# Editing a minibinder against a peptidase C39-like domain

The binder covered a mixed surface on its target, a peptidase C39-like domain-containing protein: a helix and neighbouring strand rich in arginine, a hydrophobic patch formed by strand residues, and loops carrying aspartates.

Target sequence: MSRWKPYNPNPRASNVGDCTVRAISKALNQDWETTYAGLSFMGFSLSDMPSANHVWSAYLRRKGFRRHLVDDHNQDIYTVRDFCEDNPKGTYILAIDGHVVCVQDGYYWDSWDSGNEIPIYYWER

Starting minibinder, 88 residues: NILKIIKVLIEALREGKSEKKESYAEALGMKPEELIEADFRGKKPVVFKIPISKKYSKEEKDEIADEIAREVKKRSGKNVDVVIYSEN

A model of the two together, with the target as the first chain:
Amino acid sequence: MSRWKPYNPNPRASNVGDCTVRAISKALNQDWETTYAGLSFMGFSLSDMPSANHVWSAYLRRKGFRRHLVDDHNQDIYTVRDFCEDNPKGTYILAIDGHVVCVQDGYYWDSWDSGNEIPIYYWER
Amino acid sequence: NILKIIKVLIEALREGKSEKKESYAEALGMKPEELIEADFRGKKPVVFKIPISKKYSKEEKDEIADEIAREVKKRSGKNVDVVIYSEN
């Protein structure tokens, strides 16, 4: 059984660089539109795009998330799938090179199979 | 002290990965082993372990991380990842 749960909350089922909206929507159990609006307001308040790391990070901090470095980062072998195996309970948002993905209850929720990607840090509340 | 960190990070990002890890550490007031490997020349995120005094809470560390990321993006155009941790 795969730990990948195919997930794309985008209202048009498109792939438009909305990984932060996607991952945060799953982590907060809210629809894509609510997340998009929240991130957009944060970007407006900070005078930058929602995709800027400091913008979506500020949104997550307001939701009670804090970031943690992945212990095994320096080996470049610890995957999203490995993270799921080690964390069968809870909600996390994993930051990867150029991508983010929600891990919830031992599964990763993404629009493509990101299981072999190498997370750098993660968010937990 | 944060402005000094930001200026050194900008210079490191412009020069890319090199044998200058020791000089970057010296410029930041850090030991070389406190820096993690980063791709200073590429589009990949740059992640720094920045050892800051235990007097800062986790929330304050995250705010500082985001301030650094914002300033680096403003000055270099690069959307970097910053993680601040303390040992122990």

The binder's second helix set E59, D62 and D66 against target R61, R66 and R67. Its third and fourth strands covered target L69, I120 and Y121, while its loops met target N53 and D97.

All structures and binding effects here are computed estimates that only experiments could confirm. Each variant was compared with the parent, meaning the best design up to that point, and every edit refers to the binder.

## D81E

D81, in the binder's fourth strand, hydrogen-bonded to target N53 and Y121 and lay against the tyrosine. Changing it to glutamate brought a large predicted loss. The binder could no longer be placed reliably. Since the charge was unchanged, the extra methylene probably carried the carboxylate past its partners.

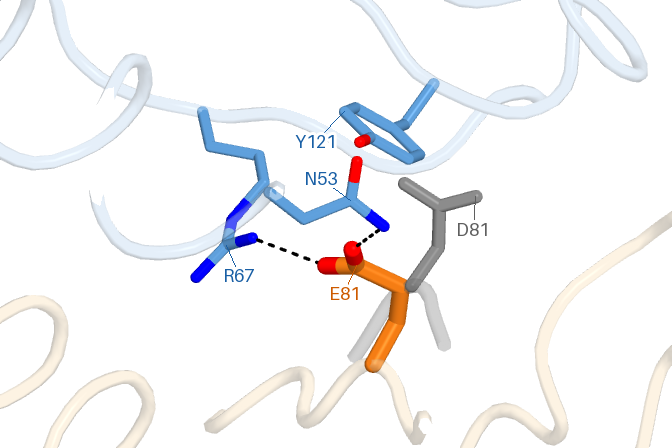
D81E beside target N53, R67 and Y121, with the old side chain gray, the new one orange and target residues blue. Only one of the repeated predictions is pictured each time, with dashes for its possible hydrogen bonds; the text goes by what most predictions agree on, which may be fewer bonds.

## K58S

K58, in the binder's second helix, only grazed target R66 and H68. With serine there, the design was more likely to bind, by the model, and became the parent. S58 rested against target R66, and binder K73 gained packing with target D48. Removing a positive charge beside an arginine may have eased repulsion.

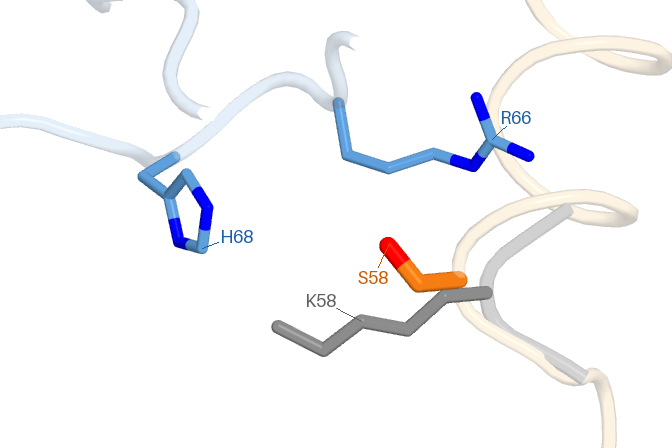
K58S with target R66 and H68.

## P45H, N79K, V82A and Y85F

Binder P45 lay against target I120 and Y121, and Y85 against target L69. N79 hydrogen-bonded to target S51 and N53, and the V82 backbone to target R67. The modelled interface deteriorated sharply. No dependable pose emerged. Lysine may have fitted poorly into the close polar contacts at position 79, but any of the edits could have contributed.

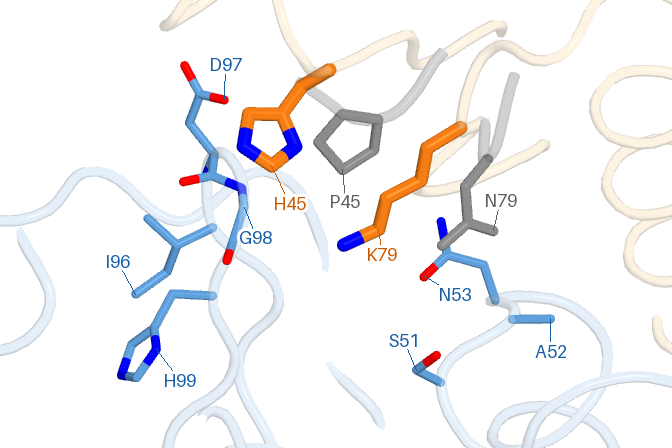
P45H and N79K, overlaid on the parent's pose, near target S51, N53 and D97.

## K43D, P45S, K78V and N79D

The binder's K43 backbone bonded to target D97, P45 covered target I120 and Y121, and N79 engaged target S51, A52 and N53. K78 had no lasting contact. The result was a predicted gain, and all four edits were carried forward.

S45 hydrogen-bonded to target D97 through both backbone and side chain, while D43 kept the backbone bond and D79 still held target N53. Serine offers an amide hydrogen and a hydroxyl that proline lacks, a plausible benefit that was never tested alone.

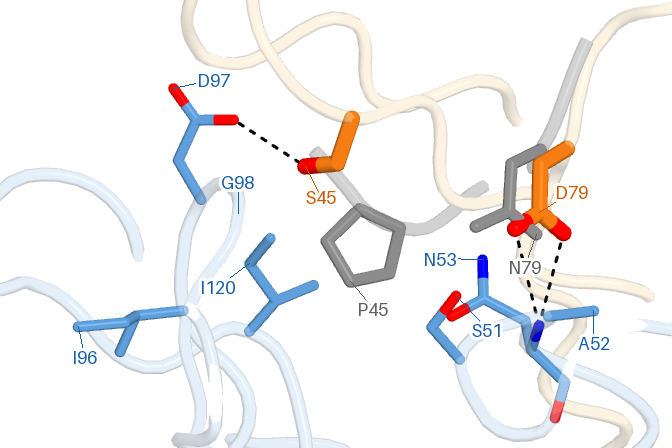
N79D and P45S with target S51, A52, N53, D97 and I120.

## E22K and P51K

Neither E22, in the binder's first strand, nor P51, in its third, touched the target consistently. The modelled interface improved, making this variant the parent. Neither lysine found a steady partner, so the contacts did not explain the gain.

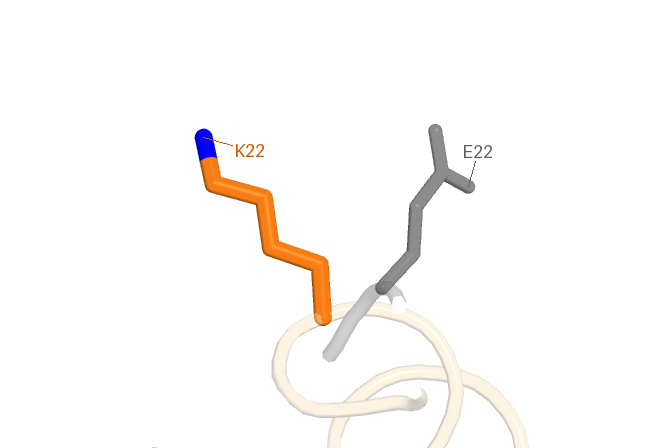
E22K, with the earlier binder overlaid on the new pose and no target residue close enough to draw.

## R41G, G42S, D66E and D81E

Binder R41 contacted target Q75 and I120, and G42 skimmed target D97. D66 formed salt bridges with target R61 and R67, and D81 bonded to target Y121. This variant was far less likely to bind, by the model. Its placement was uncertain. D81E had done similar damage alone, so little could be learned about the other edits.

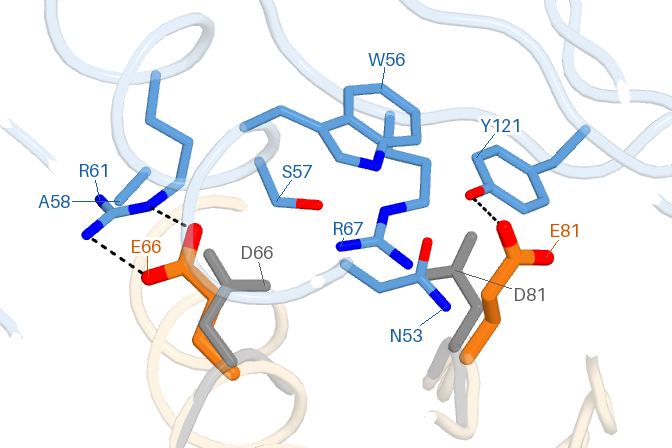
D66E and D81E with target N53, R61, R67 and Y121.

## D62M

Binder D62 sat against target R61 and R67, pairing with the charge of R67 and hydrogen-bonding to its backbone. Methionine produced a large predicted loss. M62 lay against target R67 and L69 without those polar bonds, and binder R41 lost its hydrogen bond to target Q75. Hydrophobic contact apparently could not replace a carboxylate among these arginines.

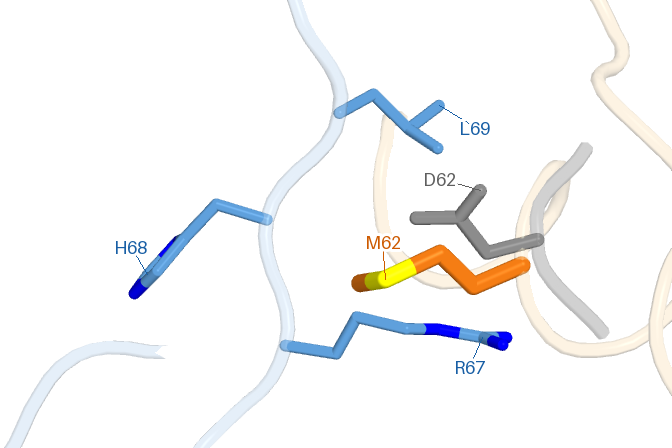
D62M near target R67, H68 and L69, with the parent overlaid on the new pose.

## R41G, D62E and D81E

In the parent, R41 hydrogen-bonded to target Q75, D62 paired with target R67, and D81 bonded to target Y121. The modelled interface deteriorated severely. No trustworthy arrangement remained, although both acids kept their charge. D81E may again have been enough, leaving the effect of lengthening D62 unresolved.

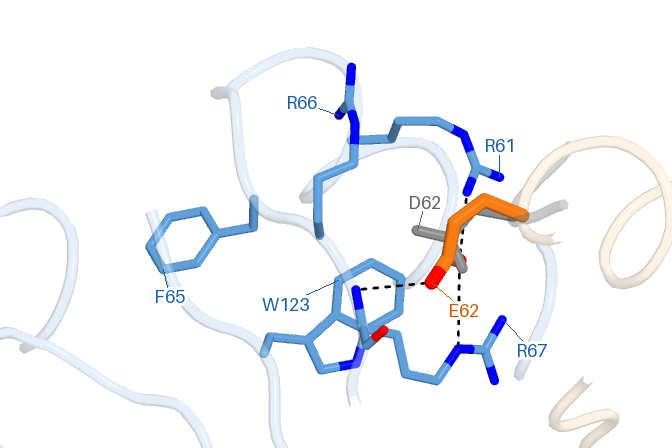
D62E with target R61, R66 and R67.

## A69E

A69, in the binder's second helix, made only glancing contact with target H54. Glutamate left the design much less likely to bind, by the model. There was no reliable pose to inspect, but a larger, charged side chain may have lacked room where the binder and target helices met.

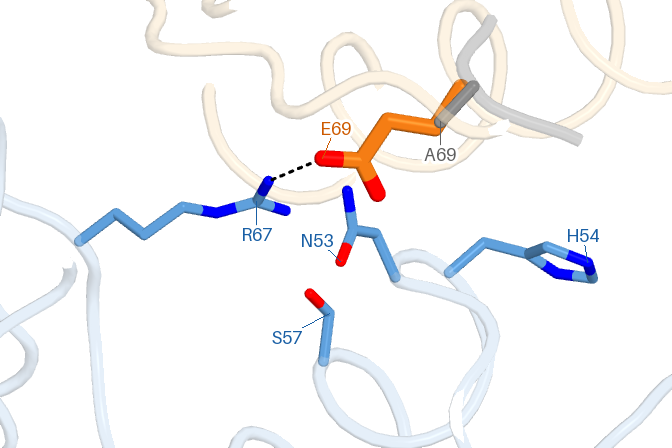
A69E with target N53, H54, S57 and R67.

## R41I and E63D

Binder R41 bonded to target Q75 and leaned on target I120, while E63 brushed target R61. The pair of edits gave a predicted loss. I41 kept only the I120 contact. Binder D63 and E59 gained salt bridges to target R61, but D62 lost its packing and backbone bond with target R67. The new bridges seemingly did not repay the losses, though neither edit was isolated.

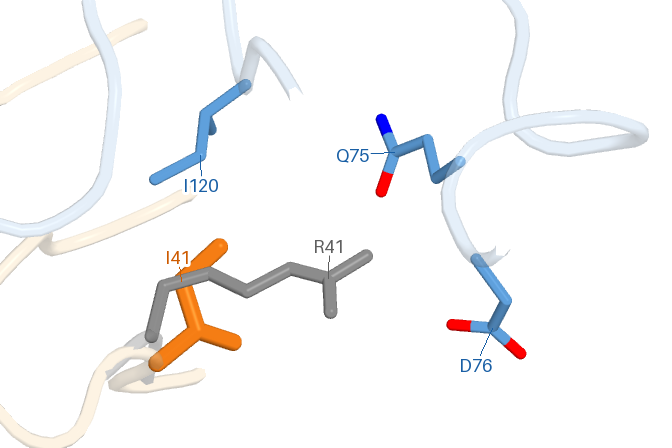
R41I with target Q75, D76 and I120.

## G42P, K44I, A69H and R70N

Binder G42 lay at the fringe of target D97, which K44 held through a backbone bond. A69 grazed target H54, and R70 rested on it. The predicted loss was large. The model found no convincing complex. Proline might have distorted the loop, or histidine might have crowded position 69, as suspected for glutamate.

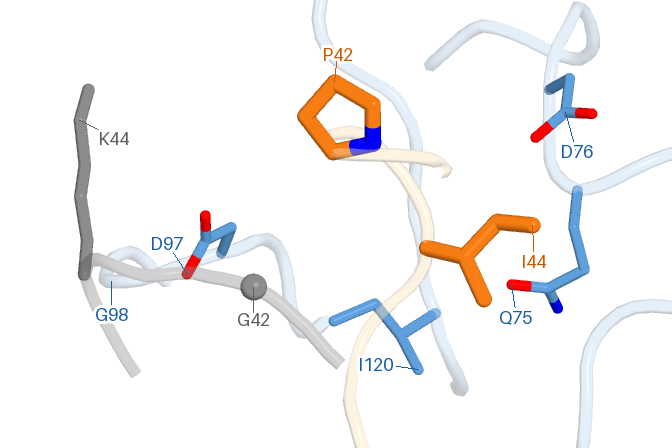
K44I and G42P, overlaid on the parent's pose, near target Q75, D97 and G98.

## E19K and K21R

Binder E19, in a loop, and K21, in the first strand, had no persistent target partners. The variant was about as likely to bind as the parent, by the model, and was not kept. Neither new side chain engaged the target steadily, consistent with that result, although binder E37 came near the like-charged target D72.

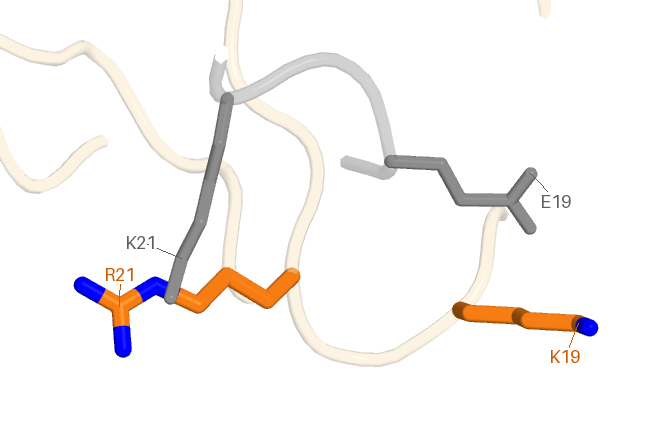
K21R and E19K, with the parent overlaid on the new pose and no target residue within drawing range.

## R70K and V78E

Binder R70 lay against target H54, whereas V78 had no regular contact. The modelled interface deteriorated. K70 still touched H54, E78 found no partner, and binder D43 came close to target D97. Repulsion between those aspartates, or poorer packing of lysine on histidine, may have mattered, but the contacts gave no clear cause.

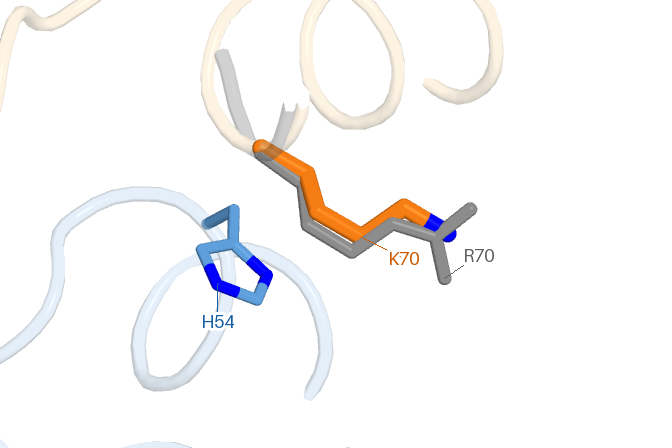
R70K with target H54.

## V47Q, E59T and A69E

Binder V47 covered target I120, E59 formed a salt bridge with target R66, and A69 just reached target H54. A large predicted loss followed. The binding pose became uncertain, as with A69E alone. That edit could account for the result, masking any cost of giving up the hydrophobic valine or the acid at 59.

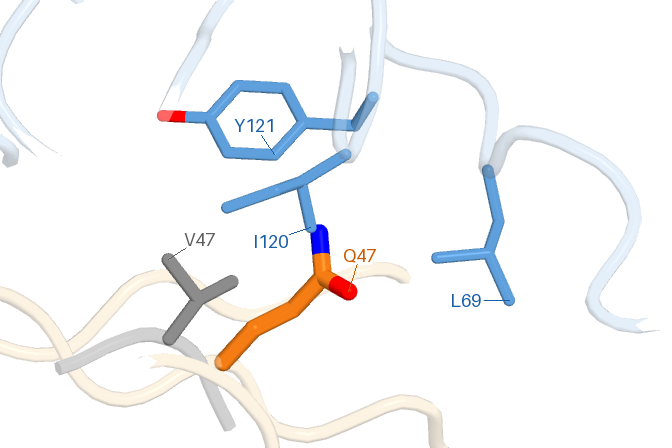
V47Q with target L69, I120 and Y121.

## S45A, S58E and V83M

Binder S45 hydrogen-bonded to target D97, S58 lightly touched target R66, and V83 nestled among target R67, L69 and Y121. The variant was far less likely to bind, by the model.

A45 lost the bonds to D97, and neighbouring K44 also let go of it, while E58 and M83 kept their predecessors' contacts. This suggested that the serine hydroxyl helped secure the loop, although the other edits could have shared the blame.

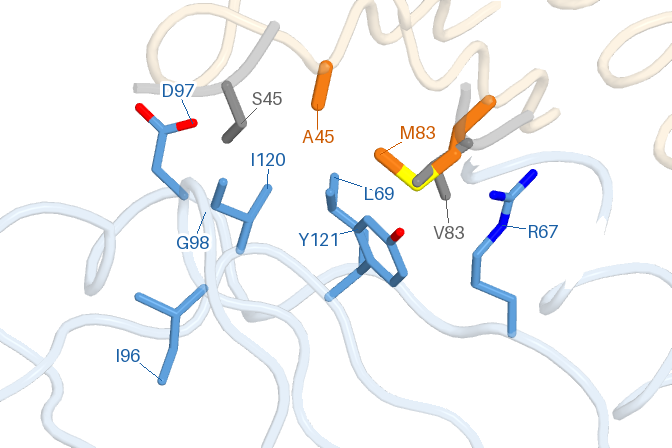
V83M and S45A with target R67, L69, D97, I120 and Y121.

## D66L, R70A and V82Q

Binder D66 bridged target R61 and R67, R70 rested on target H54, and the V82 backbone bonded to target R67. The modelled interface deteriorated greatly. No credible pose was left. Removing an acid from between the arginines was a likely contributor, but could not be separated from the other changes.

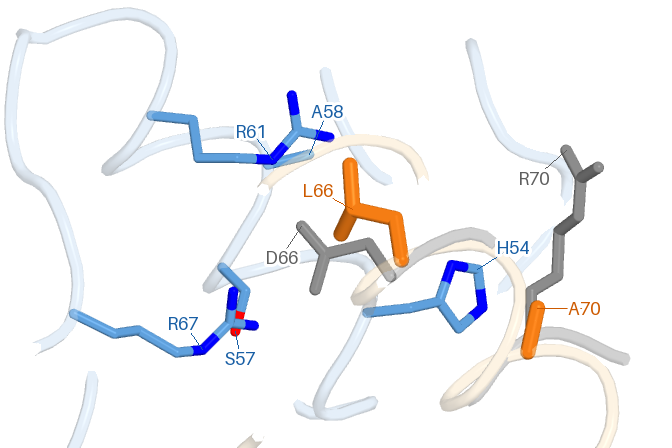
D66L and R70A, overlaid on the parent's pose, near target H54, R61 and R67.

## K73R and D79N

Binder K73 paired with target D48, and D79 contacted target A52 and N53. Predicted binding was essentially unchanged, and the parent stayed. R73 preserved the salt bridge, and N79 kept hold of N53 while adding a bond to the target's S51 backbone. Both positions appeared to tolerate these close substitutes.

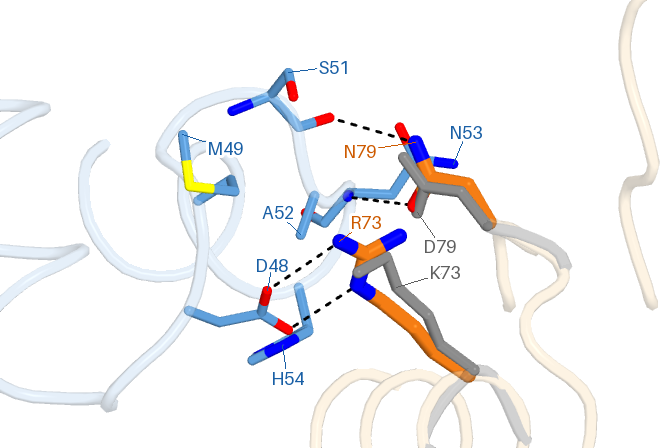
D79N and K73R with target D48, S51, A52 and N53.

## N1Q, K21R and L35G

None of binder N1, K21 and L35 had a stable contact with the target. Together the edits gave a predicted gain and were kept. R21 formed a salt bridge with target D76, while Q1 and G35 remained without partners. The bridge may have helped, but K21R had produced neither bridge nor gain alongside E19K, so it could not take sole credit.

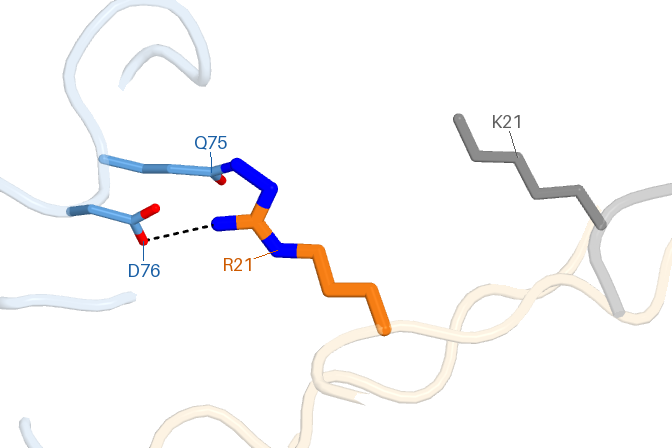
K21R near target Q75 and D76, with the earlier binder overlaid on the new pose.

## The resulting design

That last variant was the best overall and, by the model, far more likely to bind than the start, with a confidently predicted interface. It carried N1Q, K21R, E22K, L35G, K43D, P45S, P51K, K58S, K78V and N79D.

Final sequence: QILKIIKVLIEALREGKSEKRKSYAEALGMKPEEGIEADFRGDKSVVFKIKISKKYSSEEKDEIADEIAREVKKRSGVDVDVVIYSEN

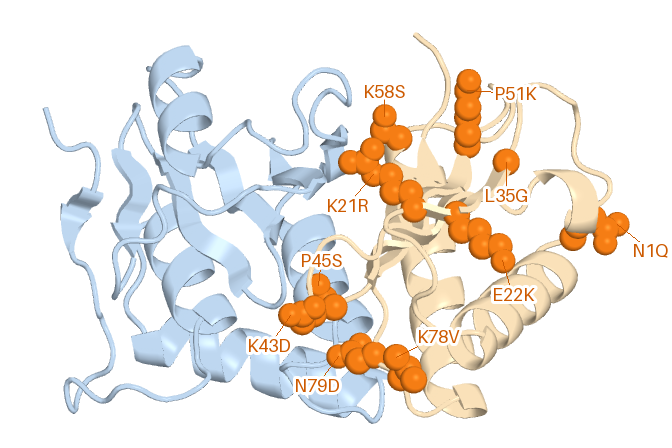
The final complex, with the target pale blue, the binder pale orange and side chains that differ from the start as orange spheres.

## What this target wants from a binder

The predictions favored an acidic helix face, with binder E59, D62 and D66 opposite target R61, R66 and R67. The evidence was most direct for D62. Nearby, serine was preferred to lysine at binder position 58, and a small alanine suited 69. Binder R70 rested on target H54, and either lysine or arginine at 73 paired with target D48.

Along the strands, the favored design set hydrophobic V47, V83 and Y85 over target L69, I120 and Y121, with a short aspartate at 81 bonding to Y121. In the binder's loops, serine at 45 supplied hydrogen bonds to target D97, and aspartate or asparagine at 79 engaged target N53. Arginine at 21 offered a possible extra link to target D76.

The predictions argued most clearly against lengthening binder D81, replacing D62 with a hydrophobic residue, and putting glutamate at 69. Removing the S45 hydroxyl, the D66 charge or the R41 side chain also looked risky, though those changes were seen only in combination with others.